A binder for ribosomal protein S18-alanine N-acetyltransferase from Carnobacterium faces a mixed chemical problem. Exposed hydrophobic side chains lie beside acidic and basic ones, so the binder must cover a greasy patch while accommodating charges of both signs.

Target sequence: MSPCNSIKRKIEIAFPESATITSQELYDSAENSYPNGSPWTVESFQTDLETPLAGYALAMKEEEIIGFIGYRHFLGEAEITNFGVRKEYQQQGIATDLLFACLAYLKEQGMRQLFLEVRSSNQAARRLYQKIGLVEVDVRKNYYHNPVEDAIVMQYMEQVEE

Starting minibinder, 88 residues: KRLFPPVELSPEIEEAIEDFRESLEEHKRELKEEGEGELSEEEILESMLEFAAREFKEVREELGISDILEKRDVRREFFDIVSEVFGQ

Folding the sequences together gives this model.
């Protein structure tokens, strides 16, 4: 088996308990995932990890977090709170794999719908979410800061089997 | 410790949210007293979630909250309160 195939087959997606994840690990991965560094501080990740209804889907290579989705699931509705893939692993389908795995996991946990906000300028993320089946449903003016920017609100609906 | 930017809500909704916080705190106290320390953290959280689901429905119906963004904003406030009260 070629080295490239072995590397891809060793990437695992997991849903670990928050107690097994350090805020520093998430911060380090996020710092490497975004052009301008992590949008959250180590302290913000720590607060999120301590939140009882929050969790993470992780893409792992060996012991390194190479991609992550933070989520919350409350009263039948889920939200994606943070999402990144390390730069050297981007454009390899990992973000898509993480999204599908996260949606499948949340559906098993009773999710009926999922929402997220995304910077209006983040066309790559918006296209990825649309490909996965989310639709743009609203706009929150000046929602983001540093810099100030609108958020696009996107929704995924669990399809009724009937 | 807020995960999302704060948004303006009507005074009636803000009052209902604060009433929910107080009621949830009392509910948690009653759970701990009745259980005398025998309830697990998971059992306490489950009861608080059932309480929150009922209260969220009542607030939505009583105040006529039907807008998608407004419902999400109120749900986020309920989530934050449950998380905070549970961790106390």
């Amino acid at each position: 088996m070629s080295p490239c195939n072995s590397i891809k087959r060793k990437i695992e997606i997991a849903f670990p308990e928050s107690a097994t994840i350090t805020s520093q690990e998430l911060y380090d991965s996020a710092e490497n995932s975004y052009p301008n560094g992590s949008p959250w501080t180590v302290e913000s990740f720590q607060t999120d990890l301590e939140t009882p209804l929050a969790g993470y889907a992780l893409a792992m290579k060996e012991e390194e977090i190479i991609g992550f989705i933070g989520y919350r699931h409350f009263l039948g509705e889920a939200e994606i709170t943070n999402f990144g893939v390390r730069k050297e692993y981007q454009q390899q389908g990992i973000a898509t794999d993480l999204l599908f795995a996260c949606l499948a996991y949340l559906k098993e946990q009773g999710m009926r719908q999922l929402f997220l906000e995304v910077r209006s300028s983040n066309q790559a993320a918006r296209r990825l979410y649309q490909k996965i089946g989310l639709v743009e449903v609203d706009v929150r003016k000046n929602y983001y800061h540093n810099p100030v920017e609108d958020a696009i609100v996107m929704q995924y609906m669990e399809q009724v089997e009937e | 410790k807020r995960l999302f930017p704060p948004v303006e809500l009507s005074p009636e909704i803000e009052e209902a949210i604060e009433d929910f916080r107080e009621s949830l705190e009392e509910h948690k106290r009653e759970l701990k007293e009745e259980g005398e320390g025998e309830l697990s953290e998971e059992e306490i959280l489950e009861s608080m979630l059932e309480f929150a689901a009922r209260e969220f429905k009542e607030v939505r119906e009583e105040l006529g909250i039907s807008d998608i963004l407004e419902k999400r904003d109120v749900r986020r406030e309920f989530f934050d309160i449950v998380s905070e009260v549970f961790g106390q």

The binder's third helix supplies most contacts, meeting target P52, L53 and F74 with largely nonpolar groups and target E77, E79 and E117 with arginines. All structures and binding changes here are computed, and none is confirmed by measurement. Each step mutates the current lead, initially the starting design. Residues belong to the binder unless labelled as the target's.

## Step 1: Positions 5, 52, 69 and 83

Together, P5->I, A52->V, L69->F and S83->D greatly reduce predicted affinity. In the lead, P5 touches target Y143, L69 meets target D138, R140 and V153, and S83 rests on target P52. The variant cannot be placed reliably, so the cause remains open.

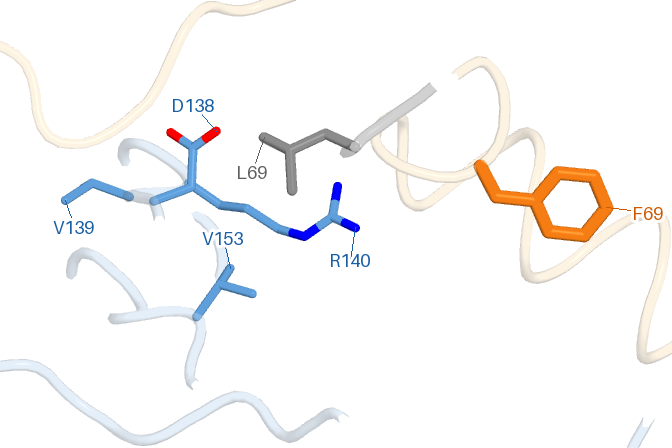
L69->F overlaid on the earlier pose near target D138, R140 and V153, with the old side chain gray, the new orange and target residues blue. Here and below, any dashes link polar atoms that lie close in one sampled model; a bond that most other predictions lack is treated as absent in the text.

## Step 2: Positions 76 and 79

With R76->K and F79->R present, the binder's hold is expected to stay about the same, and the lead stands. K76 keeps only the salt bridge to target E79. R79 loses target T51 and L53 but still lies against target R72 and F74, and its new pairing with target E79 may offset the losses.

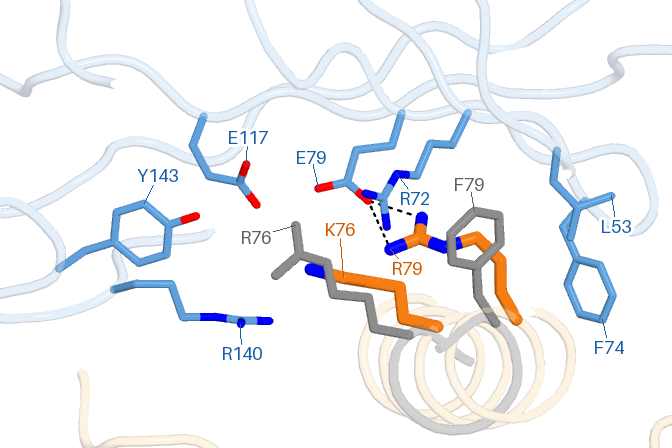
F79->R and R76->K beside target R72, F74, E79 and E117.

## Step 3: Positions 1 and 79

For K1->A with F79->L, the predicted call is worse. Leucine retains target L53 and F74 but misses target T51 and R72. New backbone hydrogen bonds at the binder's amino terminus apparently fail to compensate, though neither mutation is tested alone.

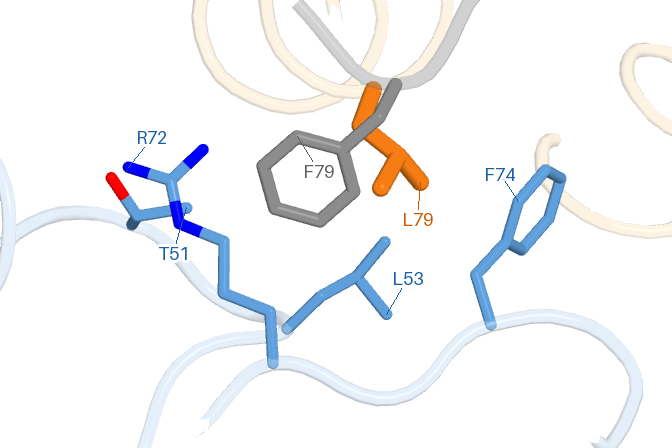
F79->L among target T51, L53, R72 and F74.

## Step 4: Positions 5, 45, 49 and 83

Evaluated with P5->I, L45->V, L49->M and S83->M, the binder is predicted to bind far more weakly than the current lead. I5, M49 and M83 keep their predecessors' partners, while V45 loses a marginal touch on target P52 and L53. These modest changes do not explain so large a drop.

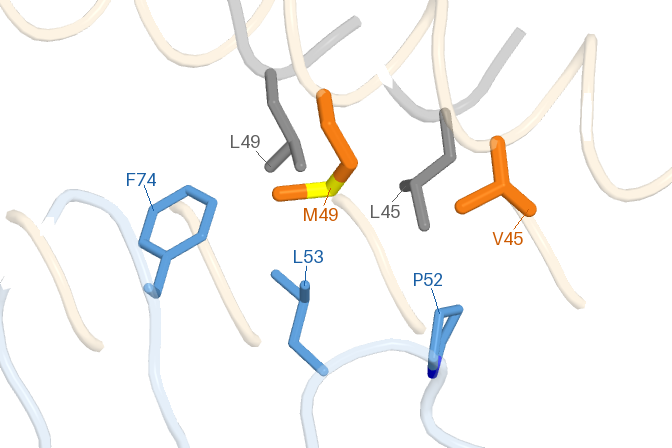
L49->M and L45->V near target P52, L53 and F74.

## Step 5: Positions 41 and 69

According to the prediction, the variant with E41->P and L69->N binds better, and it becomes the current lead. Asparagine gives up target V153, stays against target R140 and hydrogen-bonds to target D138. An amide plausibly suits these charged neighbours, although P41, with no stable target contact, could contribute indirectly.

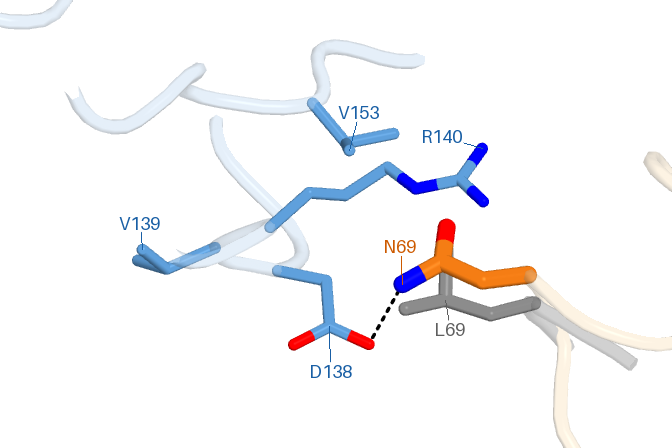
L69->N beside target D138, R140 and V153.

## Step 6: Positions 49, 56, 79 and 86

The combination L49->K, F56->Y, F79->G and F86->I reduces predicted affinity. K49, Y56 and I86 preserve their positions' contacts, but G79 only grazes target L53 and F74. Removing the ring probably leaves that patch poorly covered, and lysine brings a charge to the same nonpolar surface.

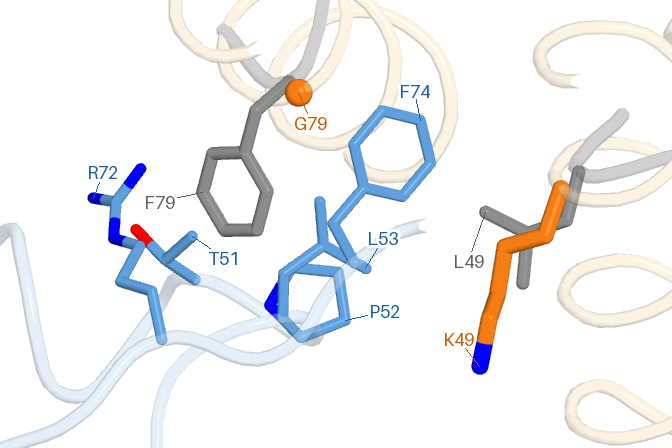
F79->G and L49->K near target L53, R72 and F74.

## Step 7: Positions 56, 76, 79 and 83

With F56->V, R76->W, F79->L and S83->A in place, the hold is expected to loosen. Tryptophan lies against target R72 and F74 and hydrogen-bonds to target E79, but forfeits arginine's salt bridges. L79 reaches only target F74. Both losses may matter; V56 and A83 keep the existing contacts.

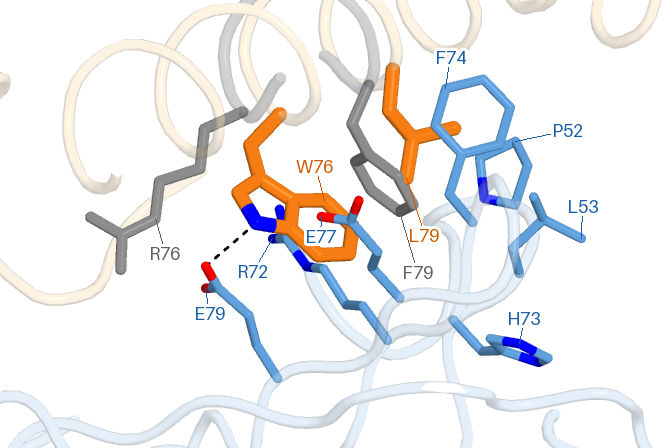
R76->W and F79->L beside target R72, F74 and E79.

## Step 8: Positions 68, 72, 79 and 83

For I68->W, R72->D, F79->T and S83->L, the computed verdict is far worse. In the lead, I68 touches target F115, R72 pairs with target E79 and E117, and F79 covers the hydrophobic patch. Several anchors change at once, and no dependable bound structure emerges to show which matters.

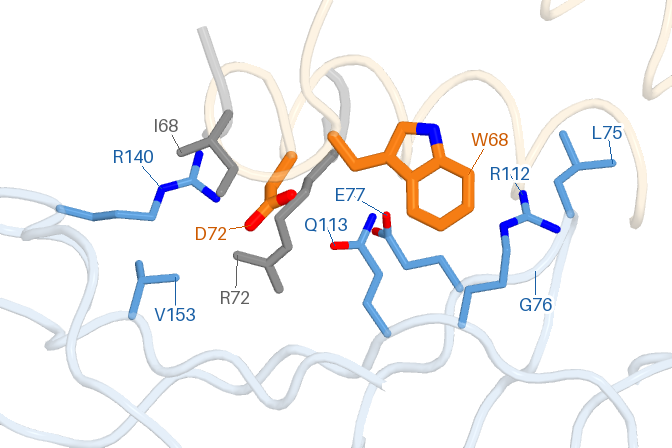
R72->D and I68->W overlaid on the earlier pose near target E77, R140 and V153.

## Step 9: Positions 69 and 76

Carrying N69->I and R76->I, the binder is modelled as binding far more weakly. I69 touches target V137 and D138 without a hydrogen bond. I76 still meets target E79 but loses the salt bridges and the hydrogen bond to target Y143. Nonpolar contact seems a poor replacement for these interactions.

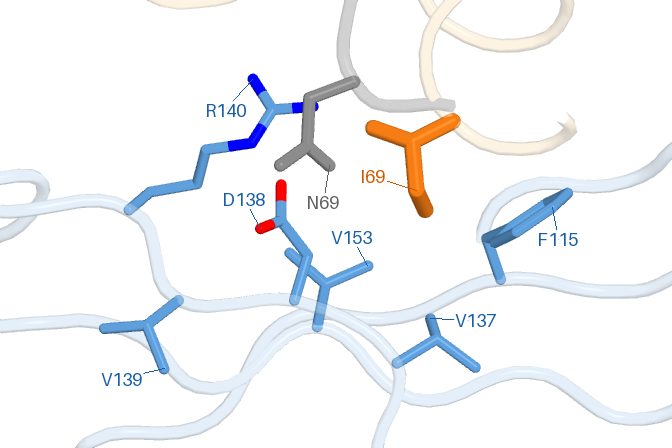
N69->I beside target V137, D138 and R140.

## Step 10: Positions 1, 49, 53 and 71

The prediction has the K1->N, L49->V, A53->G and K71->V variant binding better, so all four mutations join the current lead. V49 retains target L53 and F74, while L45 now settles against target P52 and L53, and A52 against target F74. Smaller residues at 49 and 53 may let the second helix approach more closely. N1 and V71 make no lasting target contact, but their contributions cannot be separated.

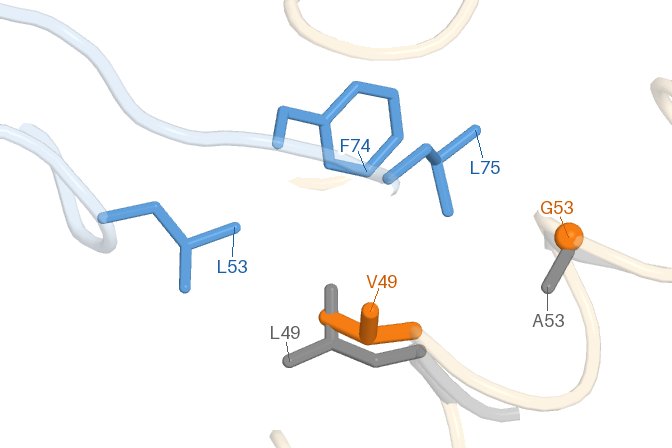
L49->V and A53->G near target L53, F74 and L75.

## Step 11: Positions 7, 78, 79 and 82

Combining V7->D, F78->Y, F79->D and V82->M sharply reduces predicted affinity. D79 gains a salt bridge to target R72 but abandons the hydrophobic patch. Y78 scarcely reaches target F74, and M82 shifts to target L53. The charge pair probably cannot repay the uncovering of target F74.

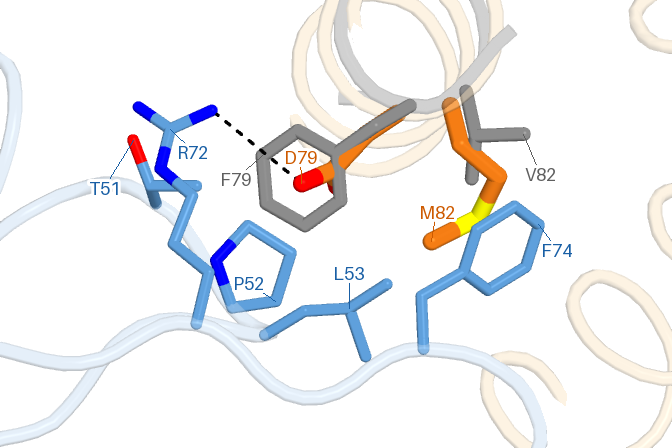
F79->D and V82->M beside target L53, R72 and F74.

## Step 12: Positions 72 and 79

Given R72->H and F79->Q, the modelled grip loosens. Histidine keeps target F115 but loses the salt bridges to target E77, E79 and E117. Glutamine loses target T51, hydrogen-bonds to target R72 and offers target L53 and F74 less nonpolar surface. Either mutation could be responsible.

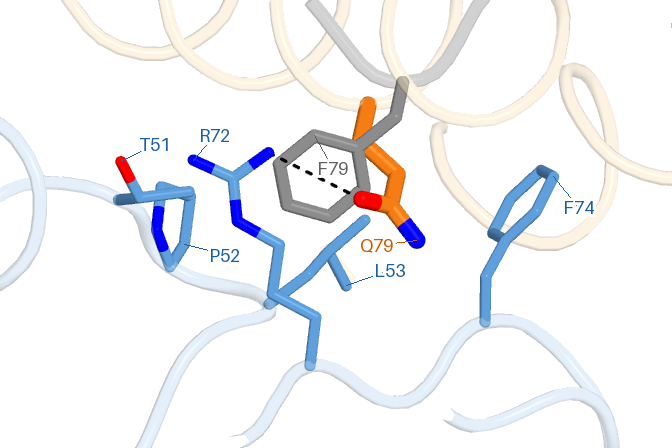
F79->Q among target T51, L53, R72 and F74.

## Step 13: Positions 72 and 80

For R72->E with D80->H, the predicted call is little difference, and neither is kept. E72 still touches target F115 but faces like charges at target E77 and E79, while H80 loses the salt bridge to target R72. New contacts, including a hydrogen bond from N69 to the backbone of target V139, may compensate, or these salt bridges may contribute little.

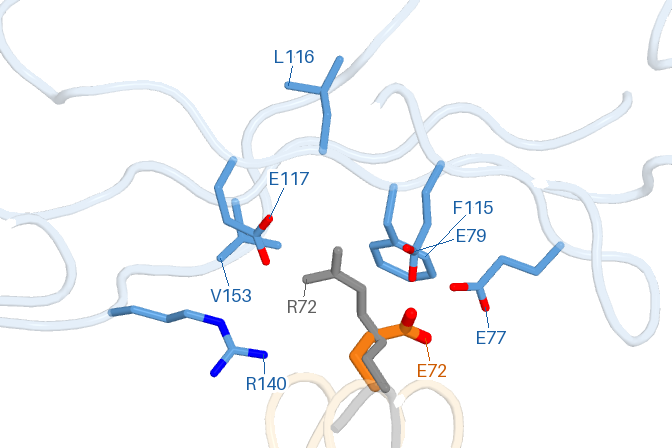
R72->E near target E77, E79, F115 and E117.

## Step 14: Positions 3 and 69

Evaluated with L3->Y and N69->Q, the binder is predicted to bind about as strongly as the current lead, which stays. Tyrosine adds hydrogen bonds to target Y56 and the backbone of target S44, without evident net benefit. Glutamine preserves the hydrogen bond to target D138, suggesting that either amide serves.

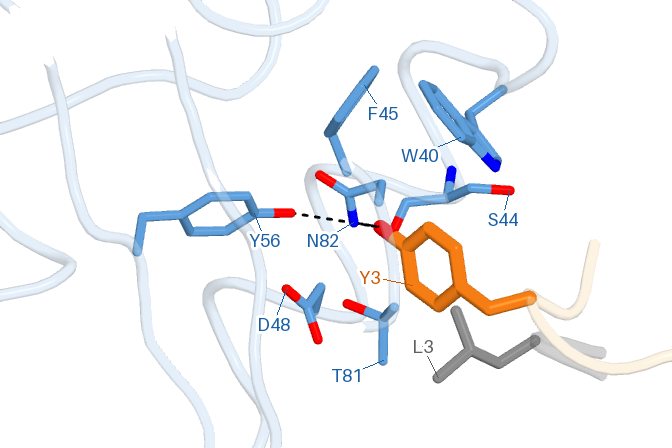
L3->Y among target W40, S44, Y56 and T81.

## Step 15: Positions 49, 53, 79 and 86

According to the prediction, the V49->L, G53->A, F79->Y and F86->Y variant binds worse. Both tyrosines keep their partners, and Y79 adds a hydrogen bond to the backbone of target A54. However, A52 leaves target F74 and S83 leaves target P52. Restoring larger residues at 49 and 53 may displace the second helix, though the hydroxyls could also carry a cost.

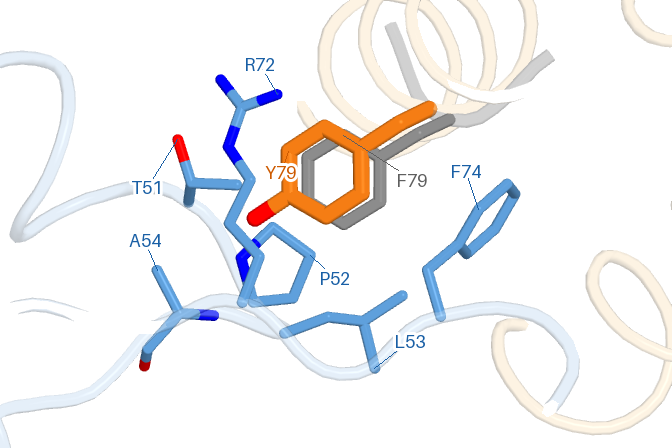
F79->Y beside target L53, A54, R72 and F74.

## Step 16: Positions 45, 72, 75 and 76

The set L45->V, R72->F, R75->V and R76->K greatly reduces predicted affinity. The lead's three arginines engage target E77, E79 and E117, and only a lysine is left to supply their positive charge. That loss is a plausible cause, but the variant's placement is too uncertain to confirm it.

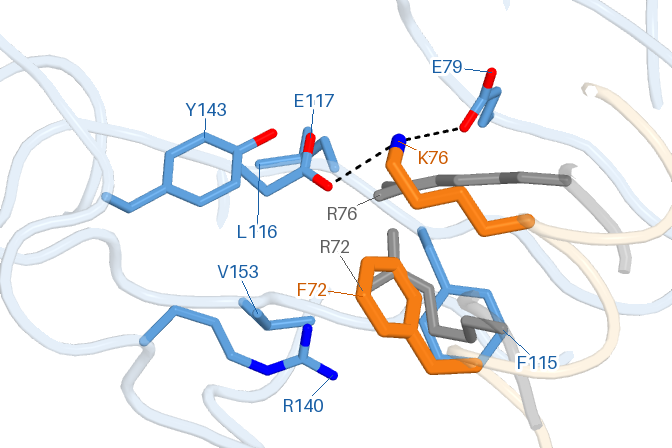
R72->F and R76->K near target E79, F115 and E117.

## The resulting design

The best design is the lead from step 10, carrying K1->N, E41->P, L49->V, A53->G, L69->N and K71->V. It has a confidently modelled interface and is predicted to bind better than the start.

Final sequence: NRLFPPVELSPEIEEAIEDFRESLEEHKRELKEEGEGELSPEEILESMVEFAGREFKEVREELGISDINEVRDVRREFFDIVSEVFGQ

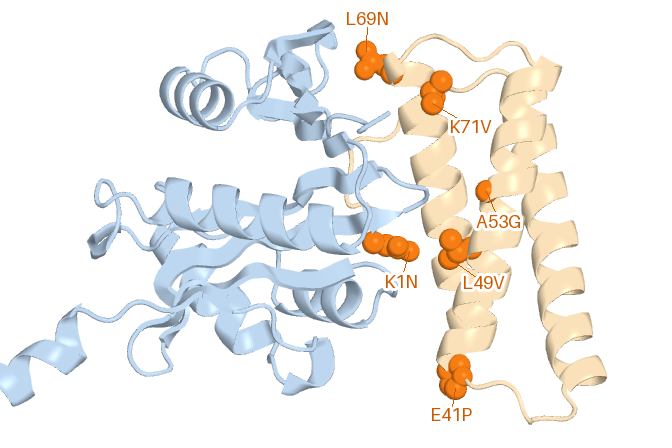
The final complex, with the target pale blue, the binder pale orange and side chains differing from the start as orange spheres.

The predictions favor a binder that covers target P52, L53 and F74, with phenylalanine at 79 supported by F78, V82 and F86. They favor small residues at 49 and 53, alongside contacts from L45 and A52, and an amide at 69 facing target D138, although each preference comes from combined mutations.

Positive side chains at 75 and 76 appear to suit the target's glutamates, whereas the charge at 72 can be reversed in at least one setting. Avoid stripping several of these charges together or making 76 hydrophobic. Be especially wary of shrinking 79: every variant with a smaller residue there is predicted to bind worse, and only arginine, accompanied by K76, matches the phenylalanine design.